# Mutating a minibinder against NADH-quinone oxidoreductase subunit 15

The target was NADH-quinone oxidoreductase subunit 15 from Thermaceae.

Target sequence: MSASSERELYEAWVELLSWMREYAQAKGVRFEKEADFPDFIYRMERPYDLPTTIMTASLSDGLGEPFLLADVSPRHAKLKRIGLRLPRAHIHLHAHYEPGKGLVTGKIPLTKERFFALADRAREALAFA

Starting binder sequence: SRDLRLYLREVVKFEEVMGRFTPDDPLYPEAQELEKEAEDVVSAWAVGLMSYKTAEKKVEALYERIKELDRRR

This is the structural model for those sequences.
Amino acid sequence: MSASSERELYEAWVELLSWMREYAQAKGVRFEKEADFPDFIYRMERPYDLPTTIMTASLSDGLGEPFLLADVSPRHAKLKRIGLRLPRAHIHLHAHYEPGKGLVTGKIPLTKERFFALADRAREALAFA
Amino acid sequence: SRDLRLYLREVVKFEEVMGRFTPDDPLYPEAQELEKEAEDVVSAWAVGLMSYKTAEKKVEALYERIKELDRRR
């Protein structure tokens, strides 16, 4: 079995989306995927060309733009990272899979509990006036 | 008096200066190291391991450092 970084990106994406869905259910906010790319990560594991569009999943509470976005652009896929944007806080983070540690953001292992804390902060952030 | 919960004002300032560096700049590797330090701070704040006040101070210090790097360009 290939231990390629493409497989790790796929597993990271699937795990992160599961946490976003769980967060949405637990907190009563809306989970959405923009554009239907069900096979994007699967195609990365099989040597197909990547799509030219961005895969995006988001959480929103109906107060304007989504408060948390996870995305994989062609650049993210090349760097084996998932973008995590917190628009209300005006920050852009990344998550990636490290063998032996699981998902990581910066130097921090990203557990589900820490992801929920991140989503709470993203939701409660005050936008620039 | 300040809302200490979730807004990292100094991150915007840092990112503005960081954006002036391009990959062909001789100082780009040093700018990238500062960017990595900033991301570590922001990540720690975002997941609840660092208070707003501490994160803001650390990013402010990084902002001063990247401004000095920008002056050397």

All structures and changes in binding described here were predicted by computation, and none was measured.

## Design 1

The starting binder, as the first template, received two mutations: serine 43 to phenylalanine and alanine 46 to tryptophan, both in helix 2. Ser43 had packed against and hydrogen-bonded to target Thr105, while Ala46 had rested on target Leu118.

The pair was expected to hurt binding and was dropped. No reliable bound structure emerged, possibly because two aromatic rings could not fit where small side chains had sat.

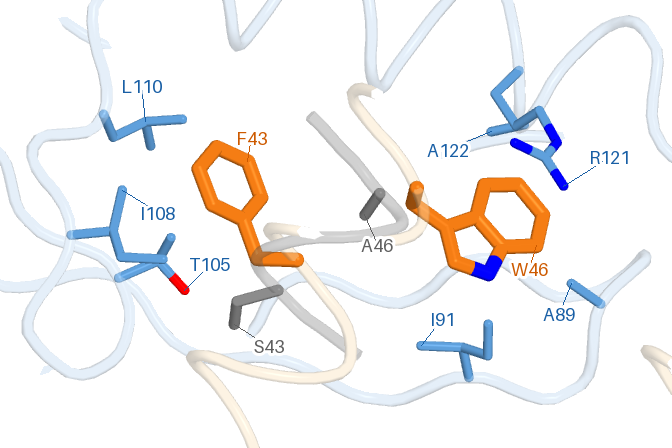
Serine 43 to phenylalanine and alanine 46 to tryptophan near target Thr105, Ile108 and Arg121, with old side chains gray, new ones orange and target residues blue. In every panel, a dashed line is a polar contact in that particular model; the text follows the consensus of the predictions, so the two can differ.

## Design 2

Helix 2 was mutated from aspartate 40 to lysine and valine 47 to alanine. Asp40 had formed a salt bridge with target Lys107, and Val47 had nestled among target Ile108, Arg114 and Leu118.

These mutations were expected to hurt badly, so the template stood. The binder could not be placed with confidence. Charge repulsion from target Lys107 and lost packing at binder position 47 were both plausible causes.

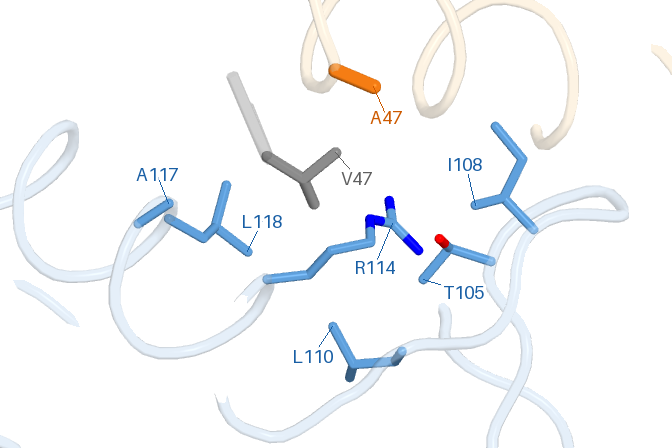
Valine 47 to alanine, with target Ile108, Arg114 and Leu118.

## Design 3

This design combined glutamate 15 to aspartate in helix 1 with serine 43 to glutamate. Glu15 had only grazed target His90, whereas Ser43 had hydrogen-bonded to target Thr105.

Expected to hurt binding greatly, the combination was discarded. Its bound arrangement was uncertain, though a longer, charged side chain may have been hard to bury in the serine's place.

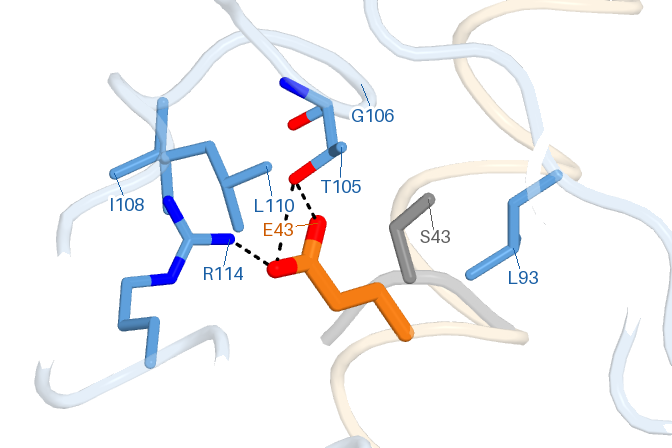
Serine 43 to glutamate, beside target Leu93, Thr105 and Gly106.

## Design 4

The mutations were aspartate 3 to phenylalanine and aspartate 40 to glutamine. Asp3, in helix 1, had lacked a stable target contact, while Asp40 had paired with target Lys107.

Binding was expected to stay about the same, and the template was retained. Phe3 reached target Phe128, and Gln40 lay against target Gly106 without the salt bridge. The aromatic contact may have offset that loss, or neither interaction mattered much.

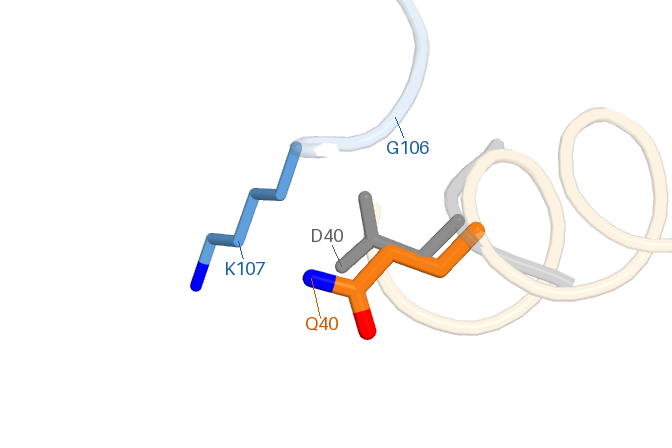
Aspartate 40 to glutamine, with target Gly106 and Lys107.

## Design 5

Serine 43 to asparagine was paired with alanine 46 to tryptophan. The original residues had contacted target Thr105 and Leu118, respectively.

This was expected to hurt severely and was not kept. The model gave no trustworthy complex. Crowding by tryptophan was a possible cause, as in design 1, but both designs had also replaced binder Ser43.

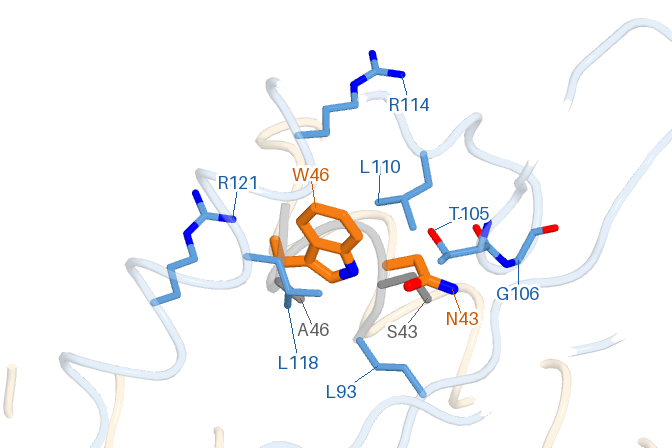
Serine 43 to asparagine and alanine 46 to tryptophan, near target Thr105 and Leu118.

## Design 6

Next came leucine 6 to tyrosine and serine 43 to isoleucine. Leu6, in helix 1, had made no lasting target contact, while Ser43 had sat against target Thr105.

The template stayed, since the mutations were expected to hurt. No dependable binding position was found. Isoleucine's branched side chain cannot hydrogen-bond, which may have contributed.

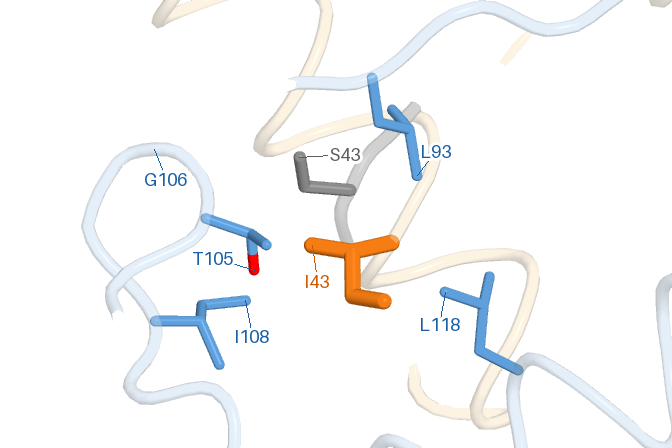
Serine 43 to isoleucine, among target Leu93, Thr105 and Ile108.

## Design 7

The binder was changed from valine 12 to arginine and valine 47 to threonine. Val12, in helix 1, had brushed target His90, and Val47 had packed against target Ile108, Arg114 and Leu118.

Together they were expected to help, and this design became the template. Arg12 packed against target His90. Thr47 retained target Ile108 and Arg114 but not Leu118, which gained a backbone-to-backbone hydrogen bond with binder Ala46. The benefit could have come from arginine's reach or from threonine adding polarity within a valine-like shape.

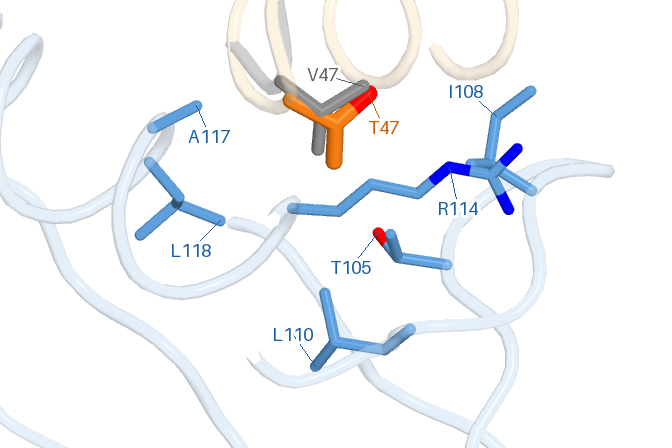
Valine 47 to threonine, with target Ile108, Arg114 and Leu118.

## Design 8

Two aromatic positions were mutated: tyrosine 7 to phenylalanine in helix 1 and tyrosine 52 to asparagine in helix 3. Neither tyrosine had consistently touched the target.

The pair was expected to help greatly and was carried into the template. Phe7 lightly touched target Ile91, while Asn52 and the backbone of binder Met50 both hydrogen-bonded to target Arg121. Supplying acceptors for that arginine was a likely benefit, although the mutations were not tested separately.

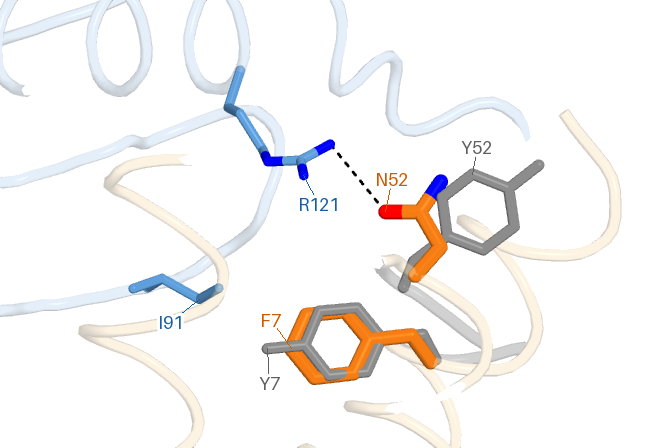
Tyrosine 52 to asparagine and tyrosine 7 to phenylalanine, with target Ile91 and Arg121.

## Design 9

This design carried glutamate 15 to asparagine and, in a loop, proline 23 to glutamate. In the current template, neither old residue had a persistent target contact.

The changes were expected neither to help nor to hurt appreciably, and were left out. Neither new residue engaged the target, which probably explained the result, although binder Arg12 lost a hydrogen bond to the backbone of target Ala89.

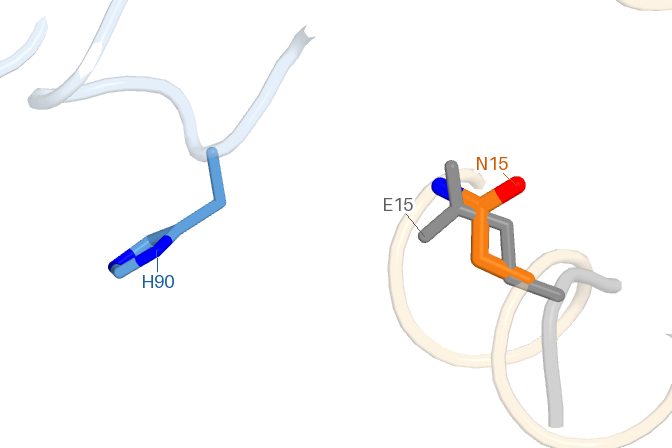
Glutamate 15 to asparagine, shown with target His90.

## Design 10

Aspartate 40 to asparagine accompanied serine 43 to histidine. Asp40 had salt-bridged to target Lys107, and Ser43 by now hydrogen-bonded to both target Thr105 and the Gly106 backbone.

The design was rejected because it was expected to hurt binding substantially. Asn40 had no steady partner. His43 packed against target Leu93, Thr105 and Gly106, keeping the Gly106 hydrogen bond but not the one to Thr105. Binder Arg12 also lost its bond to target Ala89, and binder Thr47 its packing on target Ile108, suggesting that the larger ring had shifted the interface.

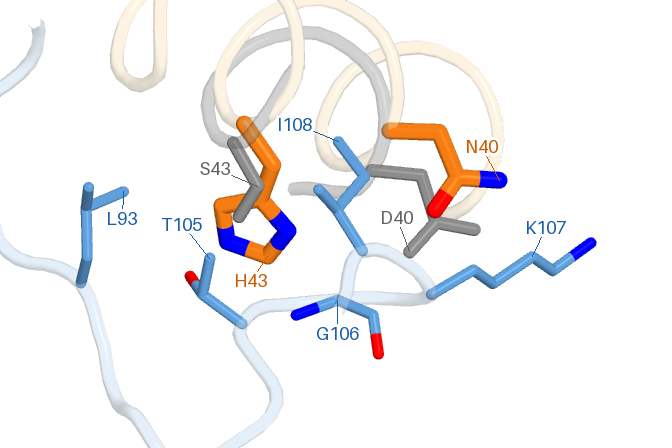
Serine 43 to histidine and aspartate 40 to asparagine, near target Thr105, Gly106 and Lys107.

## Design 11

Adjacent residues were mutated, valine 42 to proline and serine 43 to threonine. Val42 had covered the target's strand residues Ile91 and Leu93, and Ser43 had bonded to target Thr105 and Gly106.

The pair was expected to hurt heavily, leaving the template unchanged. No convincing complex was modelled. Proline probably disturbed helix 2, so this design said little about threonine itself.

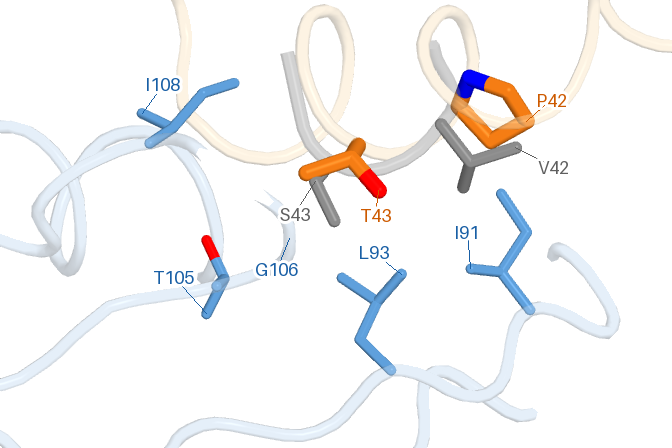
Valine 42 to proline and serine 43 to threonine, with target Ile91, Leu93 and Thr105.

## Design 12

The mutations were tryptophan 45 to glutamine in helix 2 and glycine 48 to methionine in the following loop. Trp45 had packed against target Ile91 and Arg121, its backbone hydrogen-bonding to the latter. Gly48 had skimmed target Ala117 and Arg121.

Neither was kept, as together they were expected to hurt a great deal. The binder's placement was unresolved. Losing the broad indole surface was a plausible cause, though methionine could also have contributed.

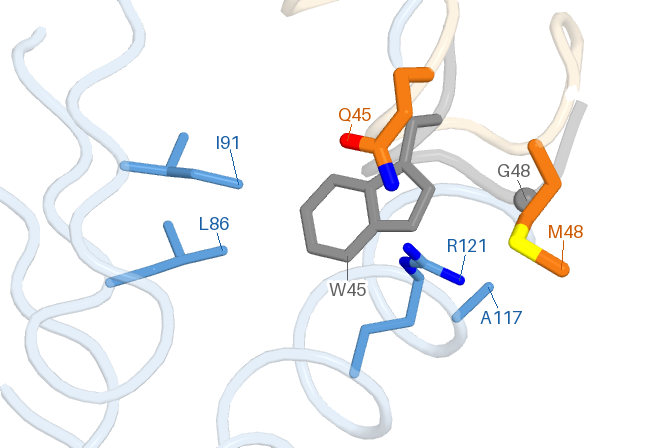
Tryptophan 45 to glutamine and glycine 48 to methionine, beside target Ile91, Ala117 and Arg121.

## Design 13

Leucine 4 to isoleucine was combined with glycine 48 to glutamine. Leu4, in helix 1, had leaned on target Ala125, and Gly48 had scarcely reached target Ala117 and Arg121.

This combination was expected to help, and it became the template. Ile4 contacted target Glu124 as well as Ala125. Gln48 packed against target Ala117 and Arg121 and hydrogen-bonded to the Ala117 backbone. Binder Thr47 gained packing on target Leu118, while binder Ala46 and Met50 lost their backbone bonds to target Leu118 and Arg121. The new contacts apparently outweighed those losses.

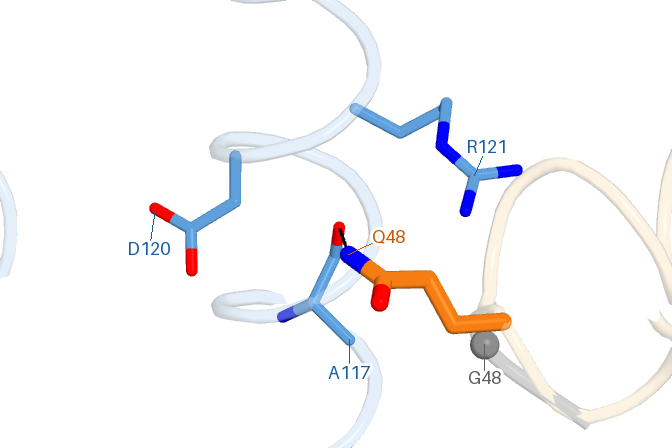
Glycine 48 to glutamine, with target Ala117, Asp120 and Arg121.

## Design 14

This design introduced valine 42 to isoleucine and glutamine 48 to glycine. Val42 had rested on target Ile91 and Leu93, and Gln48 on target Ala117 and Arg121.

The changes were expected to hurt and were set aside. Ile42 kept valine's partners, but Gly48 made only glancing contact. At target Leu118, binder Ala46 regained its backbone bond and binder Thr47 lost its packing. Removal of the glutamine seemed the likelier cause.

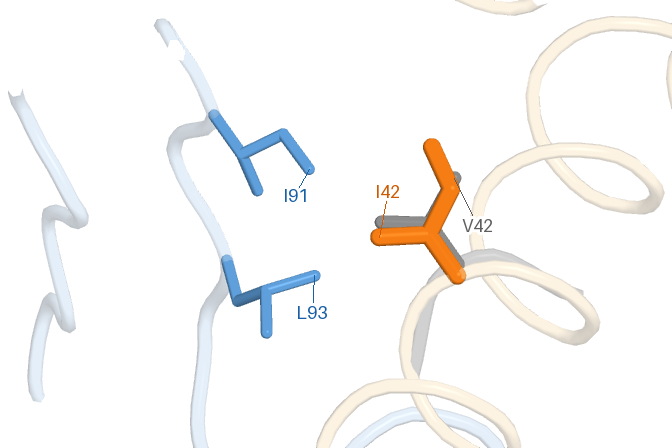
Valine 42 to isoleucine, with target Ile91 and Leu93.

## Design 15

Glutamine 48 to glycine was next paired with aspartate 70 to serine. Gln48 had hydrogen-bonded to target Ala117, while Asp70, in helix 3, had no regular target partner.

Because this was expected to hurt, the template remained. Ser70 made no stable contact, and Gly48 hardly met the target. Binder Ala46 and Met50 recovered their backbone bonds, but these apparently could not replace the glutamine's contacts and the lost packing of binder Thr47 on target Leu118.

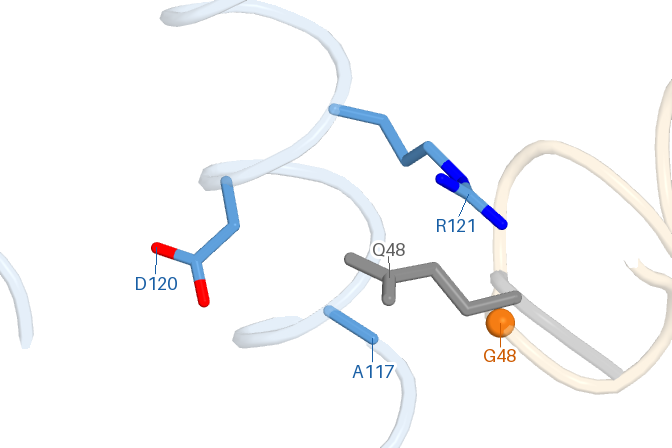
Glutamine 48 to glycine, near target Ala117, Asp120 and Arg121.

## Design 16

The binder received alanine 44 to glycine and glutamine 48 to valine. Ala44, in helix 2, had grazed target Ile108, and Gln48 had engaged target Ala117 and Arg121.

These mutations were expected to hurt sharply and were abandoned. Gly44 still grazed target Ile108, and Val48 kept the glutamine's packing partners without its hydrogen bond. That missing bond, glycine's tendency to loosen a helix, or both may have been responsible.

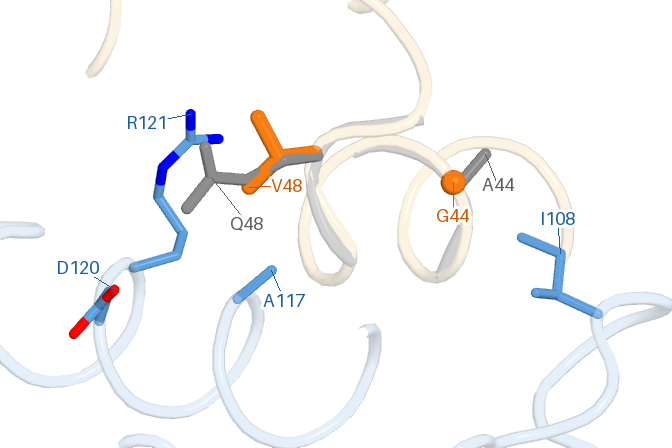
Glutamine 48 to valine and alanine 44 to glycine, with target Ile108, Ala117 and Arg121.

## Design 17

Isoleucine 4 to arginine came with leucine 49 to valine. Ile4 had touched target Glu124 and Ala125, and the loop residue Leu49 had packed against target Ile108 and Arg114.

Little change in binding was expected, so the template held. Arg4 formed a salt bridge with target Glu124 and a hydrogen bond to the target's Ala125 backbone. Val49 kept leucine's partners, and binder Ala44 settled against target Ile108. The added contacts did not explain the unchanged outcome.

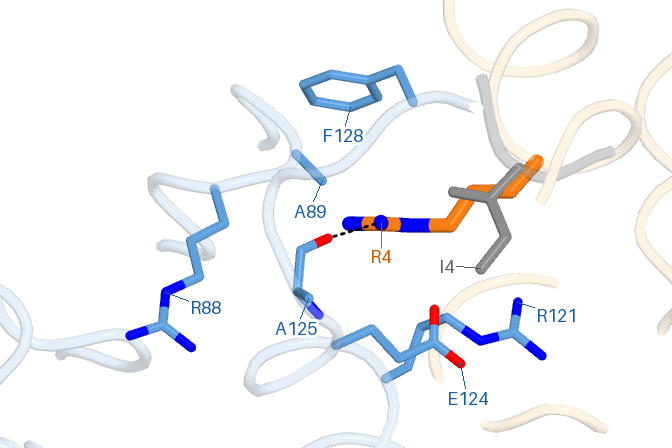
Isoleucine 4 to arginine, near target Glu124, Ala125 and Phe128.

## Design 18

The mutations were glutamate 33 to alanine and glutamine 48 to glycine. Glu33, in helix 2, had no sustained target contact, whereas Gln48 had lain against target Ala117 and Arg121.

Expected to hurt binding, the pair was not adopted. Ala33 found no partner, and Gly48 only brushed the target. Binder Ala46 again recovered its bond to target Leu118 as binder Thr47 lost its packing there. Designs 14, 15 and 18 had different companion mutations but the same outcome, pointing to the loss of Gln48.

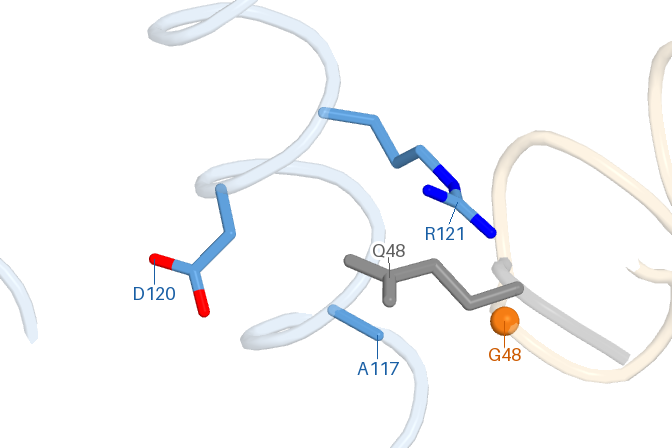
Glutamine 48 to glycine, shown with target Ala117, Asp120 and Arg121.

## The resulting binder

Design 13 was the best overall, with a confidently modelled interface and predicted binding far better than that of the starting binder. It carried leucine 4 to isoleucine, tyrosine 7 to phenylalanine, valine 12 to arginine, valine 47 to threonine, glycine 48 to glutamine and tyrosine 52 to asparagine.

Final sequence: SRDIRLFLREVRKFEEVMGRFTPDDPLYPEAQELEKEAEDVVSAWATQLMSNKTAEKKVEALYERIKELDRRR

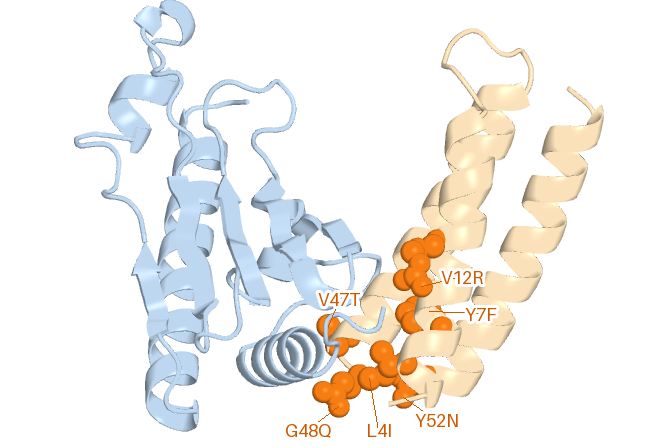
The whole final complex, with the target pale blue, the binder pale orange and side chains that differ from the start as orange spheres.

## What the predictions favored

The favored interface centered on binder helix 2 and the following loop. Hydrophobic Val42 covered target Ile91 and Leu93, and the large Trp45 spanned target Ile91 and Arg121. Small Ala46 and compact Thr47 met target Leu118, while leucine or valine at binder position 49 suited target Ile108 and Arg114. Binder helix 1 added packing from Ile4 on target Glu124 and Ala125, Arg5 on target Phe128, and Leu8 on target Ala89 and Ile91.

Among the binder's polar residues, the predictions favored a small serine at 43 for target Thr105 and Gly106, a glutamine at 48 long enough to reach the target's Ala117 backbone, and an asparagine at 52 for target Arg121. Binder Asp40 complemented target Lys107, although one design lost that salt bridge at no clear net cost.

The predictions disfavored every design that replaced binder Ser43 or Gln48. They also went against designs with tryptophan at 46, glutamine at 45, lysine at 40 with alanine at 47, or a new proline or glycine within helix 2. Since mutations always came in pairs, these preferences remained inferences, best supported for keeping serine at 43 and glutamine at 48.